The binder covers a patch where helices, strands and loops of the target meet. Much of it is greasy, with valines, prolines and a tryptophan. Arginines and acidic residues sit among them, so a binder must satisfy charge as well as bury oil.

The target is a 4Fe-4S ferredoxin iron-sulfur binding domain-containing protein from Desulfotomaculum nigrificans, a type of protein in which cysteines hold iron-sulfur clusters. The binder is an antibody Fv. Structures and verdicts on binding alike are computed; nothing here is measured, and whether any design truly binds is unknown.

Target sequence: MSKFILFQDEKKCISCRSCQVQCKVNKGLGVGPKPNQIIEVGPVEVNGRLKANYVFLSCFHCDNPWCIAACPNGAIQKREEDGVIFIDQDRCAGCKSCIMACPWSAPQWDARKGKAVKCDLCKDRIDAGLKPACVTACPTNSLRLVRTEDLPDTKRVRFVRELVARGVS

Starting antibody, heavy then light chain: VH: QVQLQQSGAELMNPGASVKISCKSTGYTSRLYLIEWVKQRPGHGLEWMGEIVPFLNLKNHNEKFKGKAIFTADASSNTAYMELSSLTSEDSAVYYCARQPVGSYATLAYWGQGTLVTVSA VL: DVLMTQTPLSLPVSLGDQASISCRSSQTVENKYGYNLLEWYLQKPGQSPKLLIYKGSERESGVPDRVSGSGSGTDFTLKISRVEAEDLGVYYCFQGLNPPFTFGGGTKLEIK

Predicted starting complex, target first:
């Protein structure tokens, strides 16, 4: 795992999708690719009312990244200092192998450029002492950049269990 | 469907360590969890903990923290549990189990069990 | 820890009888989406446990219609409408909501 991860307090999320929009603006992306997504869960009936939950999904910056193993051109790299995984756009040949290799397809297809794109924790902003664009855009402070060591493993395992249960794989 | 194949029975001396394997076959999904369950005669079933091999995430039942170490080789779809400082209380059948993709069923797939016997 | 209390511990029956097994949890097993993460397992001698019911009432594939689960929150029941020889064994309830996940103490369904 990377040194930092994006954490969502689901109770604070209002489903405005500002995180999605600002991420795309910051990366110069057009219609199509979404390096992060808000996924609606439900709705289900609770006490006679419909309730929906909203889950933030982005790249996990894995210890054993299948996207790196799948890339034939070495375009996907892990930064040694913080474990951030990014796609070197100049090396990307547009084969889409990384999209197919990721269990939740965190790499996305940018049809305009013919290349893959993914969350890189806004590494250029982090290196300049700024917060990721998605965190900055969140009006309720639902999204935060947290140290991976400060997030209990039980919450991360619970999130994975929910993904498996919904067939996101 | 998914099948879980565990390593064979082990007869161990007190104080030794043993490593039990659990290999998954029949699926191509890389996102999954492996649960470990202990069954001691007269004590029913106890959940020991879990591992997410792709992410190397672990969650222990506190009762077994320090006794059991979970590891995995995600490329071979094999999970491992190592039991240390064995005593007669560790004599049990140990199961691995797995949740199916698209289901809330926690333990739908089970290994055949591995009998560990610790001599008195 | 969530305590799972099963009753009865032993349930002697004749073939064709209805059987009913109770499971009570010390805390709700309903998740934030309204699903009861309560499961029932049958273990026959020398075999691994087999899943029968999940989400409190959902039958696993291959489980016959005579086996049903009901309940919500903290109180759950497994019913077998007409016991057959293949139903004999030890039944366990299980909560999968709050780690450490926990099993009930078991109910042995046997011929009287």
């Amino acid at each position: 795992m990377s040194k930092f991860i994006l954490f969502q307090d689901e109770k604070k999320c209002i489903s405005c999708r500002s995180c999605q929009v600002q991420c795309k603006v910051n990366k110069g992306l057009g219609v199509g690719p979404k390096p992060n997504q808000i996924i609606e869960v439900g709705p289900v009936e609770v006490n006679g009312r419909l309730k929906a939950n909203y889950v933030f999904l982005s790249c996990f910056h894995c210890d054993n990244p299948w996207c790196i193993a799948a890339c034939p051109n070495g375009a996907i790299q892990k930064r040694e200092e913080d474990g951030v995984i990014f796609i070197d756009q100049d090396r990307c040949a547009g084969c889409k192998s990384c999209i197919m290799a990721c269990p939740w397809s965190a790499p996305q297809w940018d049809a305009r450029k013919g290349k893959a794109v993914k969350c890189d924790l806004c590494k250029d902003r982090i290196d300049a002492g700024l917060k990721p664009a998605c965190v900055t855009a969140c009006p309720t402070n639902s999204l935060r950049l947290v140290r991976t060591e400060d997030l209990p493993d039980t919450k991360r395992v619970r999130f994975v269990r929910e993904l498996v249960a919904r067939g996101v794989s | 469907q998914v099948q879980l194949q565990q390593s064979g029975a082990e007869l161990m001396n007190p104080g030794a360590s043993v490593k039990i394997s659990c290999k998954s076959t029949g699926y191509t999904s890389r996102l999954y969890l492996i649960e470990w369950v202990k069954q001691r005669p007269g004590h029913g079933l106890e959940w020991m903990g879990e591992i997410v091999p792709f992410l190397n995430l672990k969650n222990h039942n506190e009762k077994f923290k320090g006794k059991a170490i979970f590891t995995a080789d995600a490329s071979s779809n094999t999970a491992y549990m190592e039991l240390s400082s064995l005593t007669s209380e560790d004599s049990a059948v140990y199961y691995c189990a797995r949740q199916p993709v698209g289901s809330y069923a926690t333990l739908a797939y089970w290994g055949q069990g591995t009998l560990v016997t610790v001599s008195a | 820890d969530v305590l799972m209390t099963q009753t009865p511990l032993s349930l002697p029956v004749s073939l064709g009888d209805q059987a009913s097994i109770s499971c009570r949890s010390s805390q709700t097993v309903e998740n934030k989406y309204g699903y009861n993460l309560l499961e029932w397992y049958l273990q026959k001698p020398g075999q691994s446990p087999k899943l029968l019911i999940y989400k409190g009432s959902e039958r696993e594939s291959g489980v016959p219609d005579r086996v049903s689960g009901s309940g919500s929150g903290t109180d759950f029941t497994l019913k077998i409408s007409r016991v057959e020889a293949e139903d004999l064994g030890v039944y366990y309830c299980f909560q999968g909501l709050n780690p450490p996940f926990t099993f009930g103490g078991g109910t042995k369904l046997e011929i009287k």

Prefixes H: and L: mark the antibody's heavy and light chains; target residues have no prefix. Numbering runs sequentially along each chain. Each variant is compared with the parent, the best design so far.

### Variant 1: L:Lys32Ile and L:Tyr33Phe

Both edits sit in CDR-L1. In the parent, L:Lys32 forms a salt bridge with Glu10, while the ring of L:Tyr33 lies against Val41, Asn53, Glu162 and Arg166.

The pair is predicted to be neutral, and the parent stays. L:Ile32 still leans on Glu10 and its backbone hydrogen-bonds to Lys51. L:Phe33 keeps all of the tyrosine's neighbors. The likely reason is that the aromatic ring survives, and the lost salt bridge seems to matter little here.

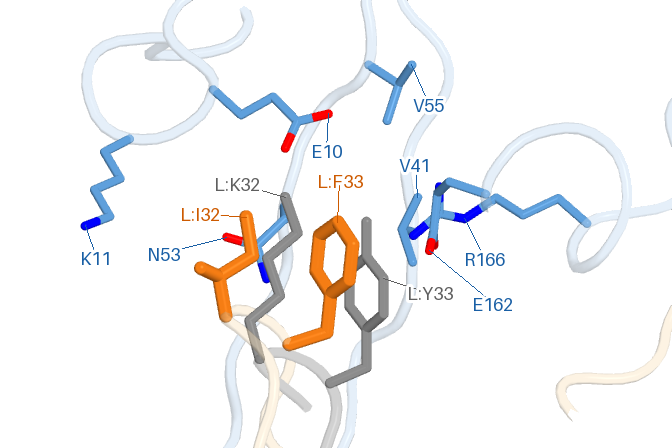
L:Lys32Ile and L:Tyr33Phe, old side chains gray and new ones orange, near Glu10, Asn53, Glu162 and Arg166 of the target in blue. In every panel, a dashed line is a polar contact in that particular model; the text counts only contacts that most of the models share.

### Variant 2: H:Leu31Thr

H:Leu31, in CDR-H1, is a greasy side chain resting on Pro103, Trp104, Val160, Leu163 and Val164. Threonine is smaller and more polar.

This variant is predicted to bind better and becomes the new parent. H:Thr31 itself has no lasting contact with the target. Nearby, H:Tyr32 now meets Pro103 and Val164, and the backbone of H:Pro53 hydrogen-bonds to Asn64. Against that, H:Leu33 loses Val160 and Val164, and H:Glu35 loses its salt bridge with Arg161. The contacts do not settle why the balance is favorable; the smaller side chain may make room for its neighbors.

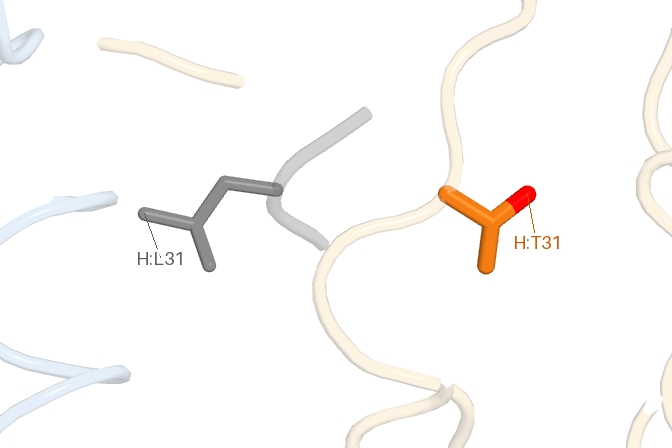
H:Leu31Thr, with the old binder laid onto the new pose and no target residue close enough to be drawn.

### Variant 3: H:Glu50Arg and H:Leu57Asn

Both edits fall in CDR-H2. H:Glu50 touches Val157 and forms a salt bridge with Arg161. H:Leu57 nestles against Asp153, Arg156 and Val157.

Predicted binding is greatly reduced, so the parent stands. The model does not place the variant reliably enough to read new contacts. A plausible cause is charge: arginine at 50 would face Arg161 with the same sign. The asparagine may also contribute, and the two effects cannot be separated.

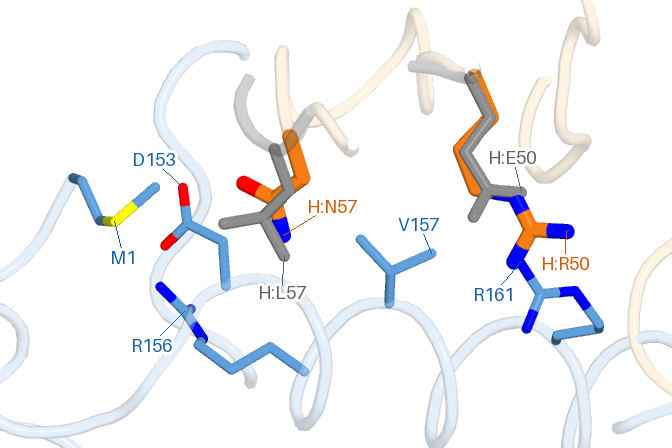
H:Glu50Arg and H:Leu57Asn, laid onto the parent's pose, near Asp153, Arg156, Val157 and Arg161.

### Variant 4: H:Leu57Arg and H:Tyr104Pro

H:Leu57 again fills its place beside Asp153, Arg156 and Val157. H:Tyr104, in CDR-H3, hydrogen-bonds to Glu162 and lies over Glu162 and Ala165.

The variant ranks far worse, and the parent is kept. Its position on the target is too uncertain for contacts to be named. Proline removes the tyrosine's ring and hydroxyl, while arginine brings charge to a partly greasy site that already holds Arg156. Either edit could be responsible.

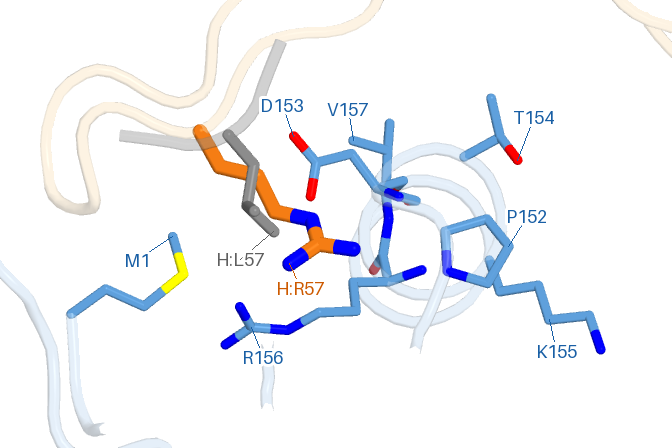
H:Leu57Arg, laid onto the parent's pose, near Asp153, Arg156 and Val157.

### Variant 5: L:Tyr33Ser

L:Tyr33 now touches Val41, Asn53 and Glu162 and hydrogen-bonds to Arg166. Serine keeps a hydroxyl but has no ring.

The edit is predicted to be strongly deleterious and is not carried forward. L:Ser33 only grazes Val46. On the heavy chain, H:Tyr32 lets go of Pro103 and Val164, and the H:Pro53 hydrogen bond to Asn64 disappears, though H:Arg30, H:Thr31 and H:Leu33 pick up some contacts. Serine is probably just too small to replace the ring.

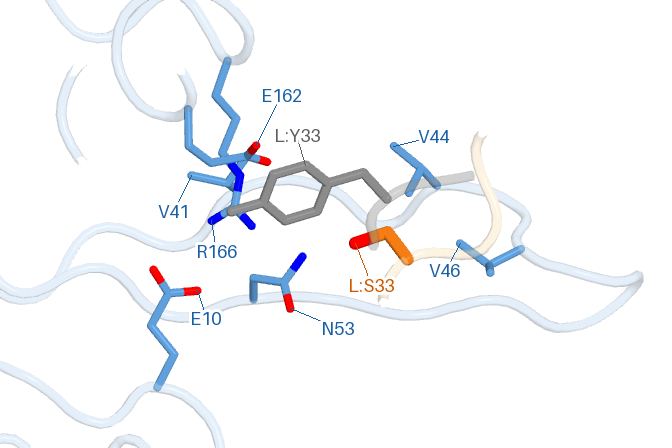
L:Tyr33Ser near Val41, Val46, Asn53, Glu162 and Arg166.

### Variant 6: H:Asn56Thr and H:Leu57Arg

These neighbors sit in CDR-H2. H:Asn56 rests on Asp63, and H:Leu57 on Asp153, Arg156 and Val157.

This is a far poorer predicted binder, and the parent remains. Once more the modelled placement is too doubtful to yield contacts. Charge in place of the greasy leucine is a reasonable suspect, but the threonine changes at the same time and may share the blame.

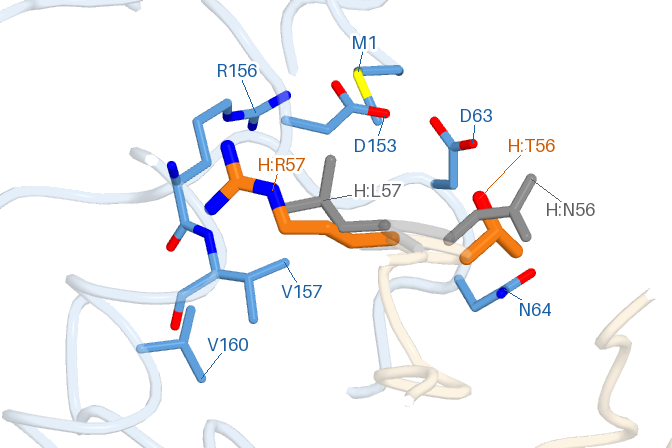
H:Asn56Thr and H:Leu57Arg, laid onto the parent's pose, near Asp63, Asp153, Arg156 and Val157.

### Variant 7: H:Phe54Ile and H:Ser103Pro

H:Phe54, in CDR-H2, presses on Cys62 and Pro103, while its backbone hydrogen-bonds with the backbones of Asp63 and Asn64. H:Ser103, in CDR-H3, pairs backbone to backbone with Ala165.

Predicted binding is essentially unchanged, and the parent stays. H:Ile54 keeps the backbone bonds and reaches Cys62, Trp66, Pro103 and Trp104. H:Pro103 loses its hydrogen bond and just brushes Ala165, while the side chain of H:Gln99 gains one to the backbone of Arg161. Isoleucine probably suits position 54 because it is still greasy.

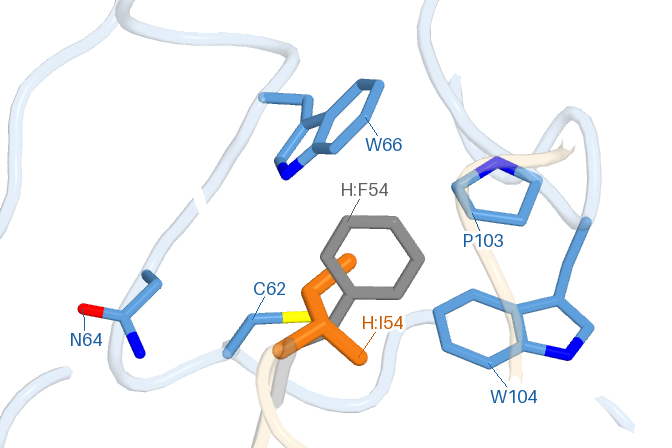
H:Phe54Ile near Cys62, Trp66, Pro103 and Trp104.

### Variant 8: H:Thr31Ile and H:Tyr104His

H:Thr31 has no lasting target contact in the parent. H:Tyr104 hydrogen-bonds to Glu162 and covers Glu162 and Ala165.

The variant is predicted to bind worse, and neither edit is kept. H:Ile31 lands on Pro103, Trp104 and Ser169, and H:Leu33 gains Val160 and Val164. But H:His104 keeps only Ala165, H:Tyr32 leaves Pro103 and Val164, and the H:Pro53 hydrogen bond is lost. Added greasy contact at 31 evidently does not compensate, though the share of each edit is unknown.

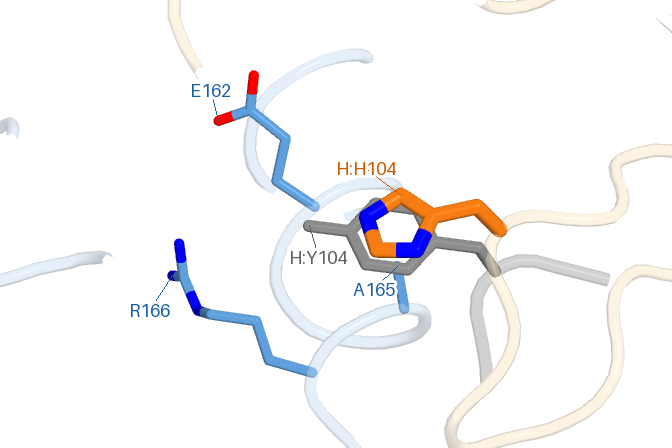
H:Tyr104His near Glu162, Ala165 and Arg166.

### Variant 9: H:Phe54Lys and H:Asn56Gln

H:Phe54 covers Cys62 and Pro103 and holds Asp63 and Asn64 through its backbone. H:Asn56 rests on Asp63.

Predicted binding falls sharply, and the parent stands. The side chain of H:Lys54 hydrogen-bonds to the backbone of Asn64 and touches Trp66, but Cys62, Pro103 and the backbone pairing are lost. H:Gln56 makes only faint contact with Asn64. A charged lysine is likely a poor stand-in for a greasy ring, although the glutamine edit is not ruled out.

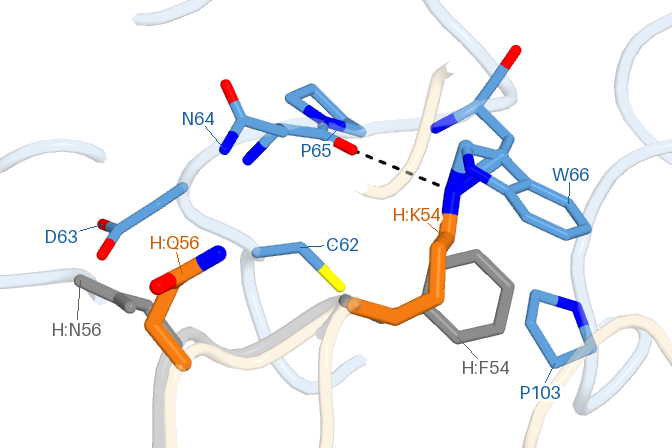
H:Phe54Lys and H:Asn56Gln near Cys62, Asp63, Asn64, Trp66 and Pro103.

### Variant 10: H:Gly102Arg

H:Gly102, in CDR-H3, has no side chain, and its backbone hydrogen-bonds with that of Val164.

The edit is predicted to be neutral, so the parent is retained. H:Arg102 preserves the backbone bond and adds contact with Gly167. H:Leu33 also reaches Val160, and the side chain of H:Gln99 bonds to the backbone of Arg161. Position 102 apparently has room for a large side chain, but filling it brings no clear gain.

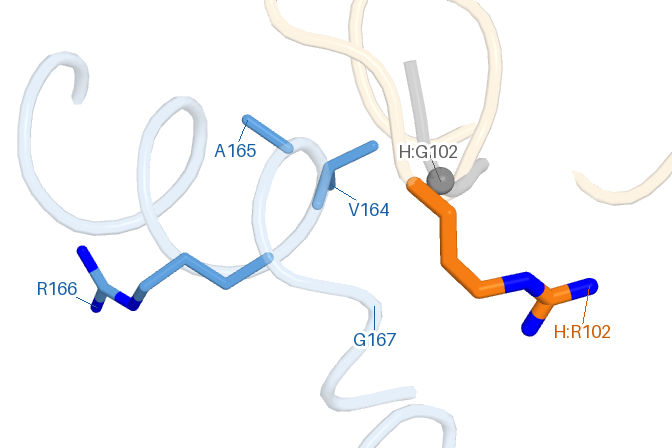
H:Gly102Arg near Val164, Ala165, Arg166 and Gly167.

### Variant 11: H:Tyr32Lys and H:Gly102Asn

H:Tyr32, in CDR-H1, lies against Pro103 and Val164. H:Gly102 offers only its backbone bond with Val164.

The variant ranks better and is carried forward as the parent. H:Lys32 touches Pro103, Trp104 and Val164, and its side chain hydrogen-bonds to the backbone of Pro103. H:Asn102 keeps the backbone bond and meets Gly167. Lysine's long chain can offer both greasy contact and a polar end, which may explain the gain, but the asparagine arrives with it and the credit stays shared.

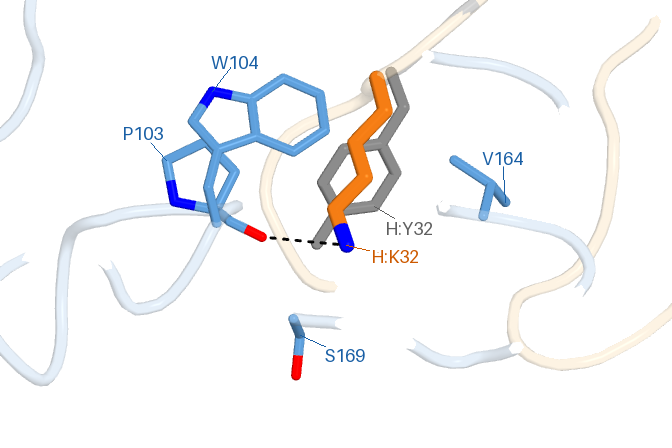
H:Tyr32Lys near Pro103, Trp104, Val164 and Ser169.

### Variant 12: H:Leu33Arg

H:Leu33, in CDR-H1, lies against Arg161 in the parent.

This edit makes a far poorer predicted binder, and the parent stays. No trustworthy placement emerges from which to read contacts. Like charges repel, so a second arginine beside Arg161 is a likely problem.

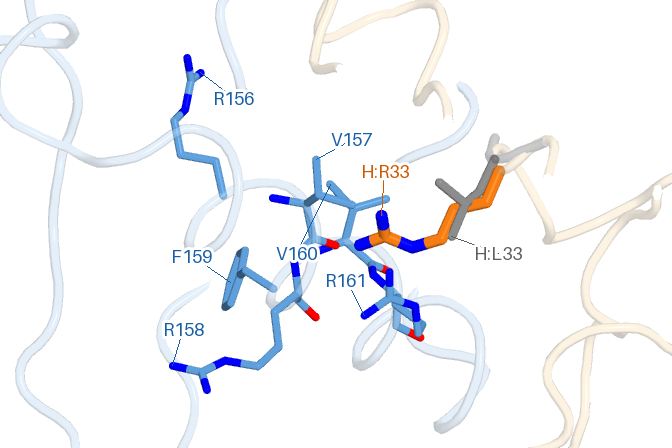
H:Leu33Arg, laid onto the parent's pose, near Val157, Val160 and Arg161.

### Variant 13: H:Phe54Leu

H:Phe54 still covers Cys62 and Pro103, with backbone bonds to Asp63 and Asn64.

Predicted binding holds level, and the parent is unchanged. H:Leu54 keeps every one of these contacts and adds Trp66. It probably works because it is greasy too, but the added contact earns no visible advantage.

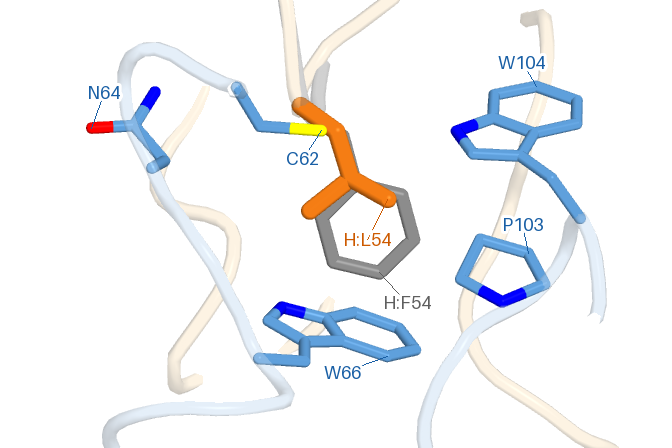
H:Phe54Leu near Cys62, Asn64, Trp66 and Pro103.

### Variant 14: H:Phe54Tyr and H:Val101Thr

H:Phe54 has the same role as before. H:Val101, in CDR-H3, makes only light contact with Val164 and Gly167.

The pair is predicted to be beneficial and forms the new parent. H:Tyr54 keeps the phenylalanine's contacts, backbone bonds included, and adds Trp66; H:Thr101 touches the same residues as lightly as valine did. Leucine also reaches Trp66 without improvement, so that contact alone does not explain the result. Tyrosine's mix of ring and hydroxyl may help, but the threonine could contribute.

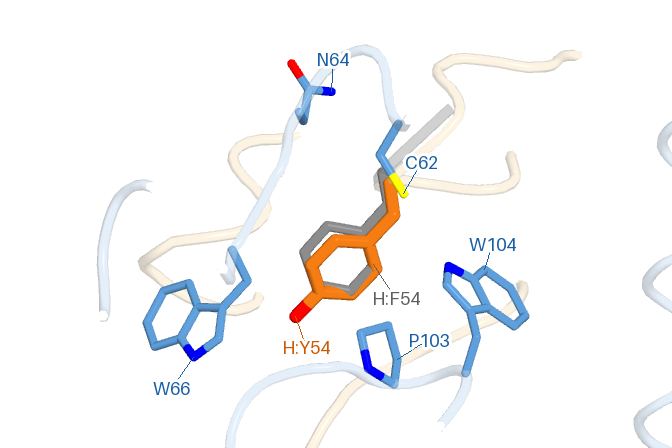
H:Phe54Tyr near Cys62, Asn64, Trp66 and Pro103.

### Variant 15: L:Tyr33Phe

In this parent, L:Tyr33 rests on Asn53 alone. The edit removes only its hydroxyl.

The variant ranks level with the parent, which is kept. L:Phe33 holds Asn53 and adds Arg166, while H:Tyr104 loses its hydrogen bond to Glu162. The ring again appears to be what counts, with the hydroxyl dispensable.

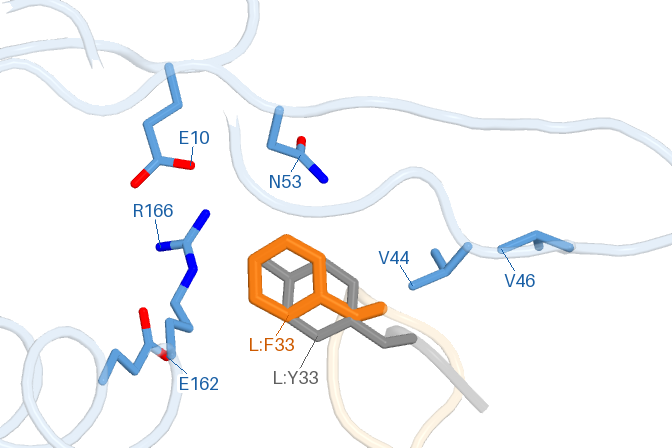
L:Tyr33Phe near Asn53, Glu162 and Arg166.

### Variant 16: H:Glu50Tyr

H:Glu50 touches Val157 and forms its salt bridge with Arg161. Tyrosine is aromatic and uncharged.

The edit is predicted to be severely deleterious, and the parent stands. The new pose is too unsure to describe. Losing the negative charge opposite Arg161 is the simplest explanation.

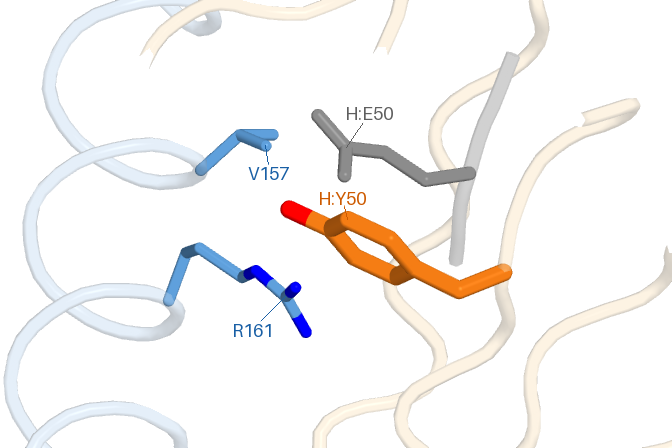
H:Glu50Tyr near Val157 and Arg161.

### Variant 17: H:Leu57Gln and H:Ser103Ile

H:Leu57 sits against Asp153, Arg156 and Val157, and H:Ser103 pairs backbone to backbone with Ala165.

Predicted binding is much worse, and the parent remains. H:Gln57 touches Met1, Asp153, Arg156 and Val157 only weakly. H:Ile103 retains its backbone bond, and H:Gln99 gains one from its side chain to the backbone of Arg161. Polar glutamine is probably a poor match for the leucine's site, though isoleucine's part is untested alone.

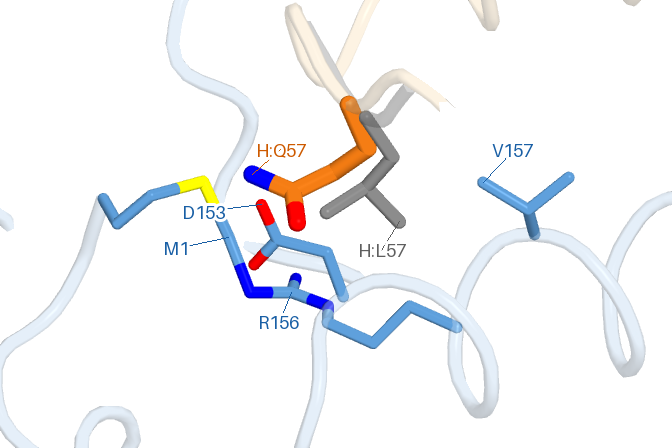
H:Leu57Gln near Met1, Asp153, Arg156 and Val157.

### The best design

The overall best is the parent formed by H:Phe54Tyr and H:Val101Thr, which also carries H:Leu31Thr, H:Tyr32Lys and H:Gly102Asn. It is predicted to bind far better than the starting antibody.

Best design, heavy then light chain: VH: QVQLQQSGAELMNPGASVKISCKSTGYTSRTKLIEWVKQRPGHGLEWMGEIVPYLNLKNHNEKFKGKAIFTADASSNTAYMELSSLTSEDSAVYYCARQPTNSYATLAYWGQGTLVTVSA VL: DVLMTQTPLSLPVSLGDQASISCRSSQTVENKYGYNLLEWYLQKPGQSPKLLIYKGSERESGVPDRVSGSGSGTDFTLKISRVEAEDLGVYYCFQGLNPPFTFGGGTKLEIK

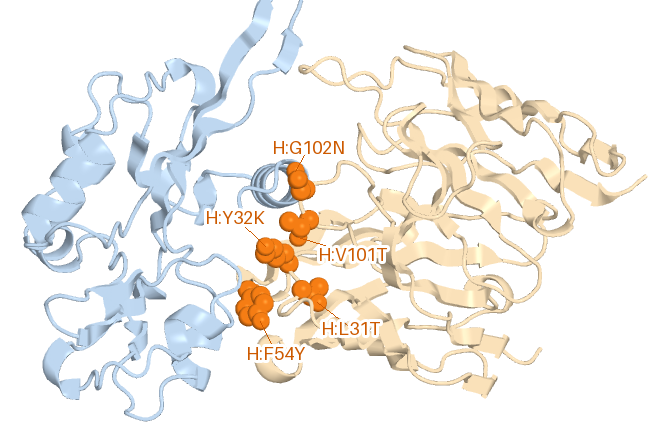
The whole final complex, target pale blue and binder pale orange, with the side chains that differ from the start as orange spheres.

### What this target wants from a binder

The predictions favor a heavy chain that meets charge with charge and grease with grease. At H:50, keep a negative side chain for Arg161; tyrosine alone fails there, and arginine fails alongside another edit. At H:33, keep leucine and avoid arginine, which would crowd Arg161 with like charge.

At H:54, near Cys62, Trp66 and Pro103, use a greasy or aromatic side chain. Leucine holds level, isoleucine does so in a pair, and tyrosine looks best, though it was tried only with H:Val101Thr. Lysine does badly, but only in combination. At H:57, leucine looks worth keeping: asparagine, arginine and glutamine all accompany large predicted losses, each time beside another edit.

At H:31, small threonine is favored over leucine, a reminder that more contact is not always better. Lysine at H:32 is promising beside Pro103, Trp104 and Val164, but its gain is shared with H:Gly102Asn. H:102 itself tolerates a side chain while its backbone holds Val164. H:Tyr104 is best left alone, since both replacements accompany losses, neither in isolation.

On the light chain, L:33 needs an aromatic ring, with tyrosine and phenylalanine about equal and serine far too small. The salt bridge from L:Lys32 to Glu10 seems expendable.